# Shaping a minibinder for a cyanobacterial kinase

The target is serine/threonine-protein kinase B from Cyanophyceae, possibly just one domain of it.

Target sequence: MDVNNFLQRYASGERDFDQVDLSRANLGGAILHKVNLSGANLRQANLNKAHLEDANLSNADLSTTYLTAANLEGANLQGANLHKADLDRANLRDANLTNANLSGANFRNATLPDGTVSD

The site combines a short helical stretch with neighbouring loops. The binder, an 81-residue miniprotein, meets it mainly through its helices 2 and 5.

Starting binder: SFAELFKGFSDESKTEIIKVIVMMTNAKVAGQDAKKLIPDLVKIVEKEGVDLSEEELEELADMSIDELSELYEELMDQIDN

Backbone model:
């Protein structure tokens, strides 16, 4: 999906983007709170500093995604693939990581779902 | 700061401003400028009795993604209380 089209539709009030292909998309700093990206392909996307509070990312492919300093507070990441994702300084407070693949993910300085900061 | 300027606005006007700020931020994320969105912001601000100077309008149009993100968060905080 074209990033400009995606962001324009979001800004117009659209929230349902389940299963879209945004692999390698440049979304750094985007405001995407409450977006539905369930099952989306976000592999290798740049989501650094993105605002993803309360987003639905269940079953999304976030492998090798850049999520440094992203706000994922309250996000649904159930079943998501976070293999080798970079979550340095990300905010995951109240996020749901049930059944997520966390192998190789970088949680350095991240706020974890329980509110504690990872070393 | 623009967050201070908007602080006395109604929650309805703040919500409309936030929608424009989201559009401006996401336009810059997509590699576009936000200049075409400034008239939408002006309409909201004029309803609250404020006239932005040409200098202030240019400052808004030239705000970086990080500056717009900070303004977004400040306005969201004002509404949540």
């Amino acid at each position: 999906m074209d990033v400009n089209n995606f962001l324009q539709r979001y800004a117009s009030g659209e929230r349902d983007f389940d299963q879209v292909d945004l692999s390698r998309a440049n979304l750094g700093g985007a405001i995407l709170h409450k977006v539905n990206l369930s099952g989306a392909n976000l592999r290798q996307a740049n989501l650094n500093k993105a605002h993803l509070e309360d987003a639905n990312l269940s079953n999304a492919d976030l492998s090798t995604t850049y999520l440094t300093a992203a706000n994922l507070e309250g996000a649904n990441l159930q079943g998501a693939n976070l293999h080798k994702a970079d979550l340095d300084r990300a905010n995951l407070r109240d996020a749901n990581l049930t059944n997520a693949n966390l192998s190789g993910a970088n949680f350095r300085n991240a706020t974890l779902p329980d509110g504690t900061v990872s070393d | 700061s623009f967050a201070e300027l908007f602080k006395g606005f109604s929650d309805e006007s703040k919500t409309e401003i936030i929608k424009v700020i989201v559009m401006m931020t996401n336009a810059k994320v997509a590699g576009q400028d936000a200049k075409k969105l400034i008239p939408d912001l002006v309409k909201i601000v004029e309803k609250e009795g404020v006239d932005l100077s040409e200098e202030e309008l240019e400052e808004l149009a030239d705000m970086s993604i990080d500056e717009l993100s900070e303004l977004y968060e400040e306005l969201m905080d004002q509404i949540d209380n």

All structures and effects here are computed, and none is confirmed by experiment. Each step mutates the binder and is compared with the working design, the best one so far.

## The edges of the interface

Does Q32N+D66L leave the target bound more firmly than the starting design does?

Result: No, less firmly, the prediction says. Binder loop residue Q32 hydrogen-bonds to target N4, which the shorter asparagine only grazes. On helix 5, uncharged leucine gives up D66's salt bridge to target K49. Either loss could matter.

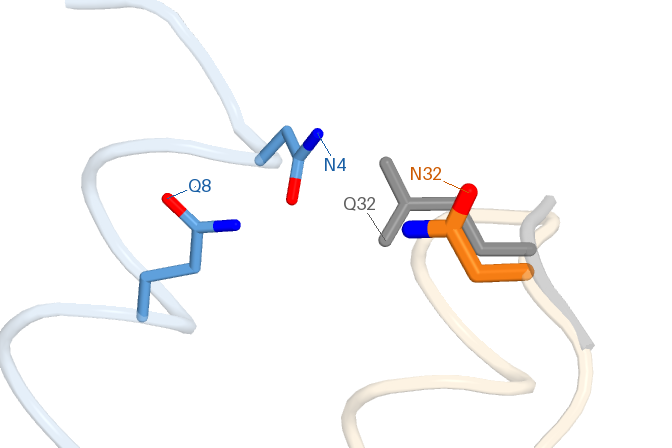
Q32N beside target N4 and Q8, with the old side chain gray, the new one orange and target residues blue. Each close-up shows one of several predicted models, with close polar atoms joined by dashes; the text counts only contacts that most of the models share.

## Helix 2 and its partners on helix 5

Does V22A+N26R weaken or strengthen the binder's grip?

Result: It greatly weakens the predicted grip, and no reliable pose emerges. On binder helix 2, V22 rests against target Y10 and I31, while N26 touches target L7 and hydrogen-bonds to the backbone of target I31. Arginine may be too long to fit there.

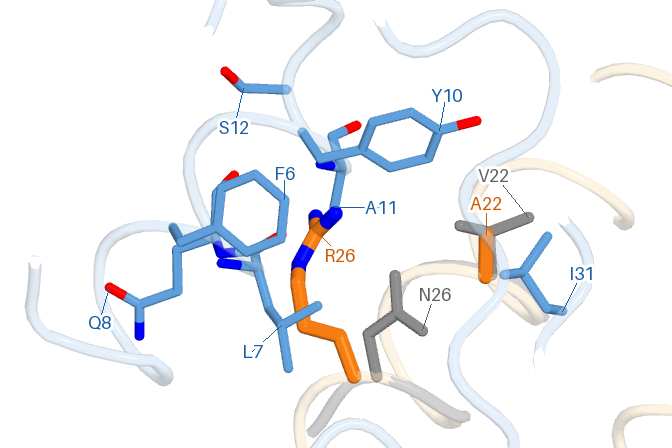
V22A+N26R laid onto the earlier pose, near target L7, Y10 and I31.

V22H+N26R: keep or toss?

Result: Toss; predicted binding is far worse, again with no dependable pose. Histidine brings a polar ring to valine's hydrophobic contact, but N26R, shared with the previous step, is also a suspect.

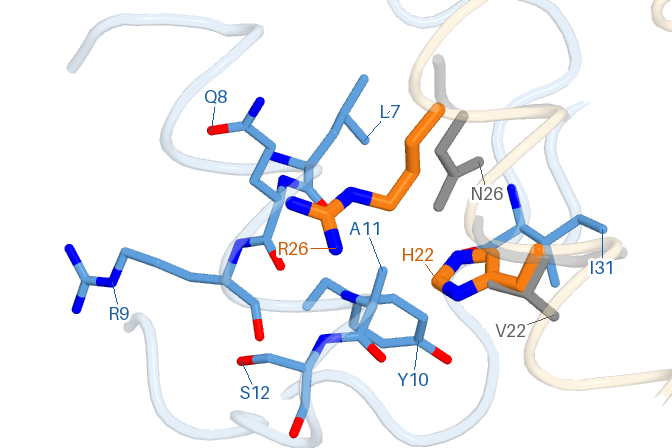
V22H+N26R laid onto the earlier pose, near target L7, Y10 and I31.

Is the target held more firmly with V22M+I65S?

Result: No, far less firmly in the model, which cannot place the binder with confidence. Methionine may crowd target Y10 and I31, while serine removes the hydrophobic bulk that binder I65, on helix 5, sets against target G29.

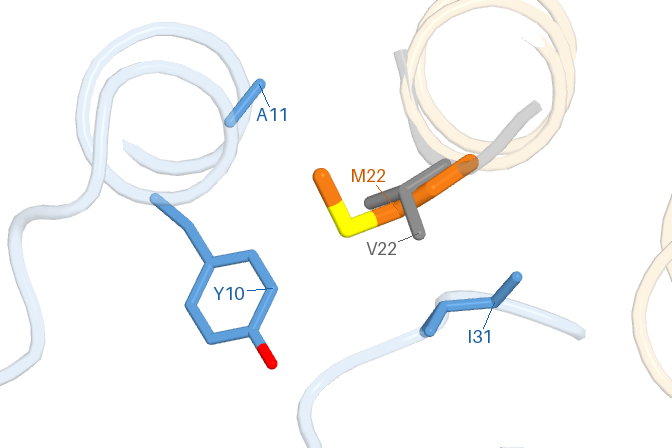
V22M near target Y10, A11 and I31.

Does A30V+E73Q loosen or tighten the hold?

Result: It loosens the computed hold considerably. On helix 2, valine still meets target N4 as alanine did. On helix 5, glutamine merely brushes target H51, E53 and N71, whereas glutamate lay against H51. Hydrogen bonds from binder Q32 to target N4 and binder S69 to target H51 also vanish, suggesting a shifted fit.

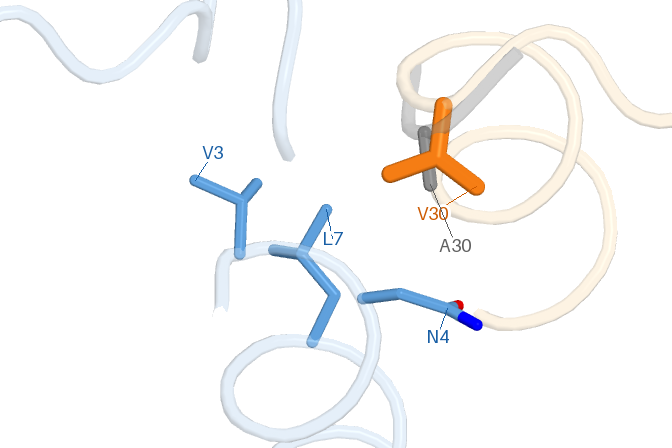
A30V near target V3, N4 and L7.

V22L+E73T: keep or toss?

Result: Toss; modelled binding worsens sharply. Leucine retains target Y10 and I31 and adds A11, but the short threonine scarcely reaches target H51. Either that loss or crowding by leucine may outweigh the added contact.

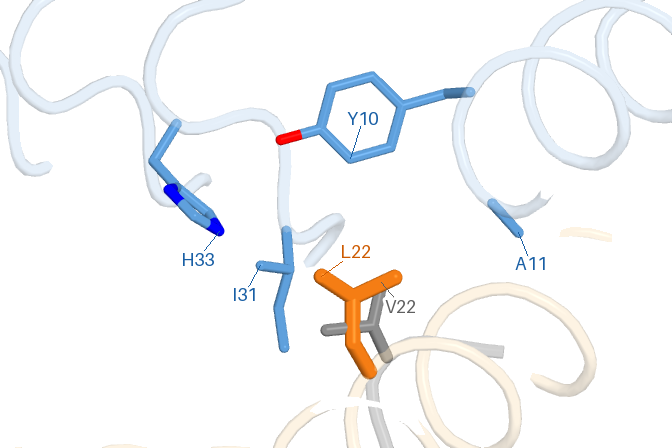
V22L among target Y10, A11, I31 and H33.

Does N26V+S69N bind more firmly than the working design?

Result: No, it is predicted to bind far less firmly, and its pose is uncertain. Valine's side chain cannot hydrogen-bond to the backbone of target I31. On helix 5, asparagine replaces the small serine that bonds to target H51, so both polar links are at risk.

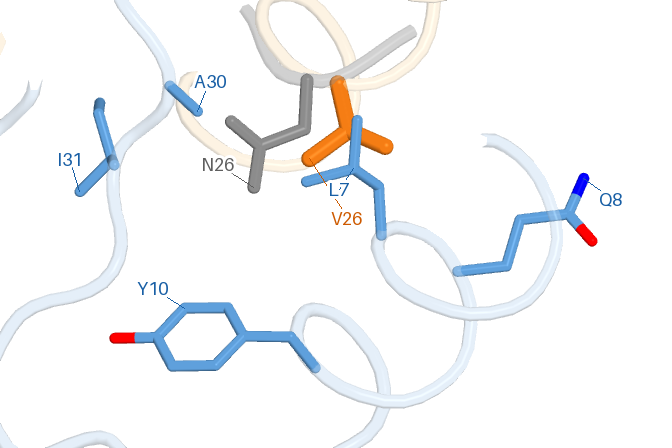
N26V laid onto the earlier pose, near target L7, A30 and I31.

Does V29N+A30Y weaken or strengthen the grip?

Result: It weakens the predicted grip severely, leaving no trustworthy pose. Binder V29, on helix 2, nestles among target L7, L27, G29 and A30, a nonpolar patch probably ill suited to asparagine. Tyrosine also needs far more room than alanine beside target N4.

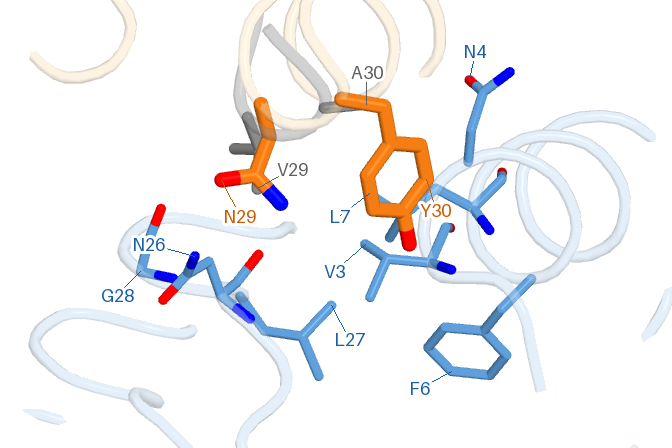
V29N+A30Y laid onto the earlier pose, near target N4, L7 and L27.

I17V+V22A: keep or toss?

Result: Keep; predicted binding improves, and this becomes the working design. Binder position 17, on helix 2, makes no steady target contact before or after. Alanine at 22 lets go of target Y10 but retains I31, and binder N26 now also leans on I31. The contacts do not clearly explain the gain, but alanine's acceptance here points to N26R as the trouble in V22A+N26R.

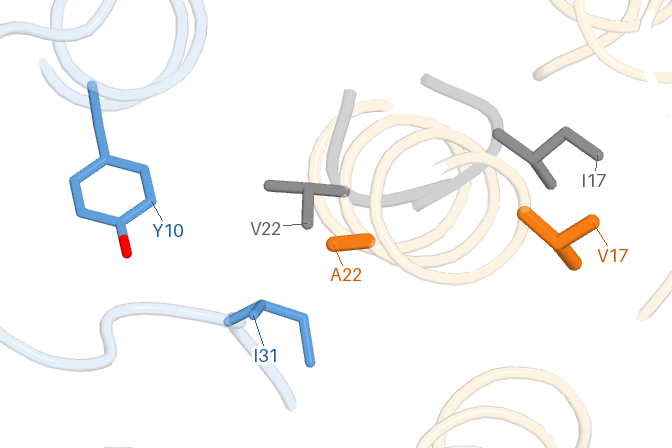
I17V+V22A, with target Y10 and I31.

Does N26R+I65L hold the target more firmly than the new working design?

Result: No, far less firmly by prediction, with no settled pose. Arginine again displaces the asparagine that fits against target L7 and I31. Leucine stays hydrophobic but changes the shape facing target G29, so it may contribute.

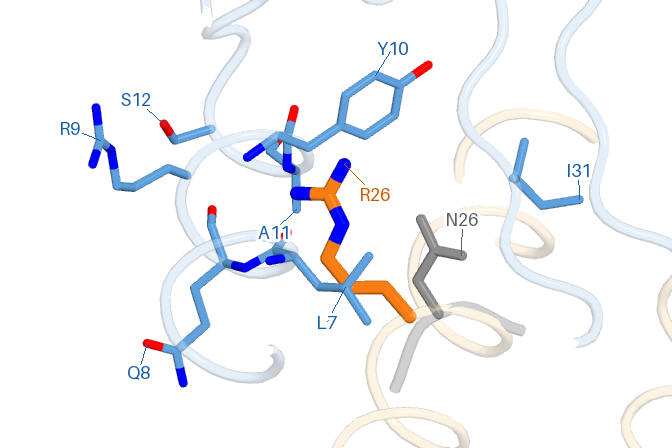
N26R laid onto the earlier pose, near target L7, Y10 and I31.

Does A22V+E58K loosen or tighten the hold?

Result: Neither; the computed hold is essentially unchanged, and the working design stays. Valine touches target I31 as alanine does, and binder position 58, on helix 4, has no steady target contact with either charge. Binder Y72 gains contact with target H33, while binder N26 stops packing against target I31. Position 22 appears to accept either small side chain.

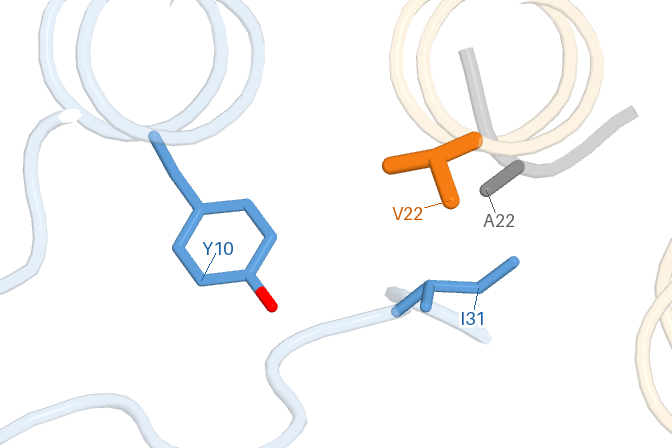
A22V beside target Y10 and I31.

N26D+V29I: keep or toss?

Result: Toss; expected binding falls steeply, and no convincing pose remains. Aspartate is asparagine's size but cannot donate a hydrogen bond, which the backbone of target I31 may require. Isoleucine could also overfill valine's place among target L7, L27 and A30.

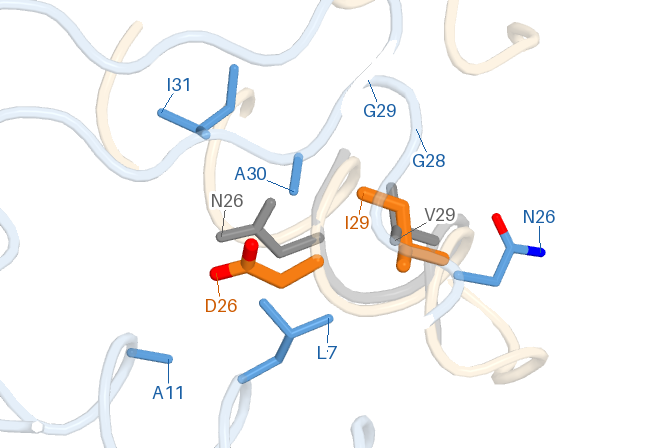
N26D+V29I laid onto the earlier pose, near target L7, A30 and I31.

Is the target bound more firmly with A22M+A30F?

Result: No, much less firmly in the model, and the pose is unresolved. The binder's alanines sit against target I31 and N4, respectively. Both replacements are much larger and may prop helix 2 away from the surface.

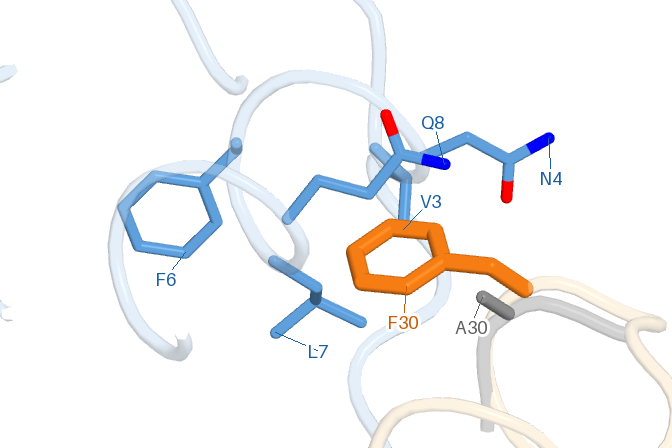
A30F laid onto the earlier pose, near target N4, L7 and Q8.

## Helix 5 and the target's loops

Does I65V+D66T weaken or strengthen the grip?

Result: It weakens the predicted grip greatly. Valine still rests on target G29, but neutral threonine only skims target K49. The missing salt bridge is a plausible cause, as with Q32N+D66L, though the smaller valine may also cost something.

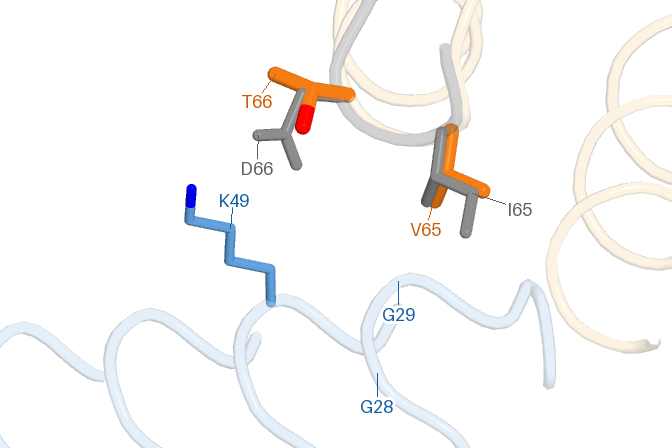
I65V+D66T facing target G28, G29 and K49.

N26L+I65Q: keep or toss?

Result: Toss; computed binding is far worse, with no credible pose. Leucine lacks the amide that bonds to the backbone of target I31, and glutamine puts a polar group where isoleucine covers target G29.

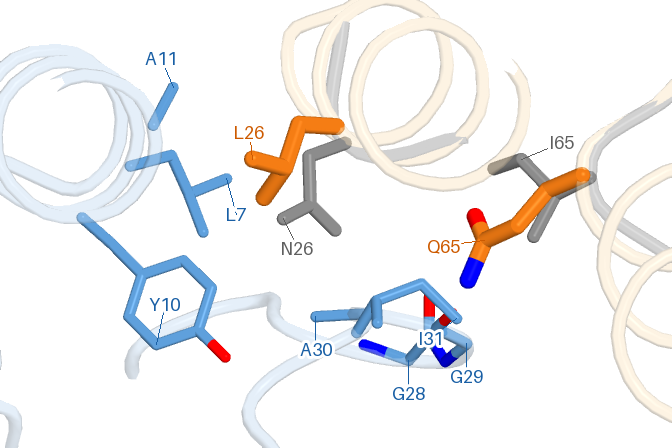
N26L+I65Q laid onto the earlier pose, near target L7, G29 and I31.

## Along helices 2 and 3

Does K19E+L37A leave the target bound more firmly than the working design does?

Result: Yes, far more firmly by prediction, and both mutations are carried forward. On binder helix 2, K19 has no steady target contact, whereas E19 forms a salt bridge with target R15 and a hydrogen bond with target H33. Position 37, on helix 3, has no steady contact in either form.

Binder Y72 also gains packing on target H33 and a hydrogen bond to target E53, while binder N26 and A30 stop packing on target I31 and N4, respectively. Better charge matching is a likely explanation, but K19E is never tested alone.

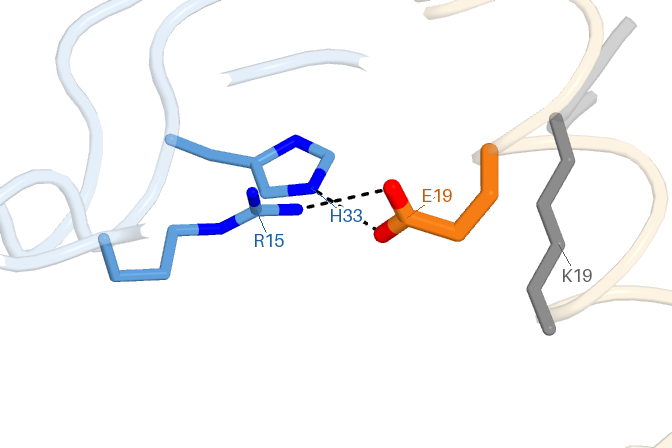
K19E beside target R15 and H33.

## What this target wants

The best design carries I17V+K19E+V22A+L37A. It has a confidently modelled interface and is predicted to bind far better than the start.

Final binder: SFAELFKGFSDESKTEVIEVIAMMTNAKVAGQDAKKAIPDLVKIVEKEGVDLSEEELEELADMSIDELSELYEELMDQIDN

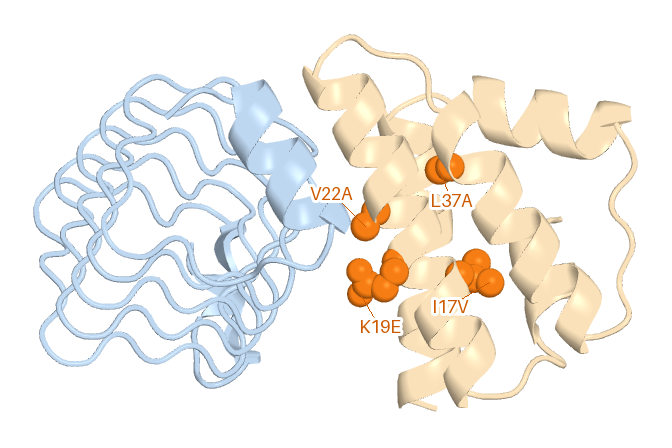
The whole final complex, with the target pale blue, the binder pale orange and side chains that differ from the start as orange spheres.

Because mutations come in pairs, each position's preference is an inference. On binder helix 2, the predictions favor asparagine at 26, bonded to the backbone of target I31, and compact, hydrophobic V29 against target L7, L27 and A30. Positions 22 and 30 do best small: alanine or valine at 22, alanine at 30. Binder M23 and T25, never varied, cover target A11 and I31.

Around this core, the predictions favor acidic binder residues opposite the target's positive charges: E19 for R15 and D66 for K49. On binder helix 5, they favor hydrophobic I65 over target G29, and the small hydroxyl of S69 and long side chain of E73 at target H51. The aromatic binder Y72, also unvaried, spans target I31, H33, H51 and E53.

The predictions argue against replacing binder N26, adding bulk at 22 or 30, making 29 or 65 polar, or removing the charge at 66 or 73.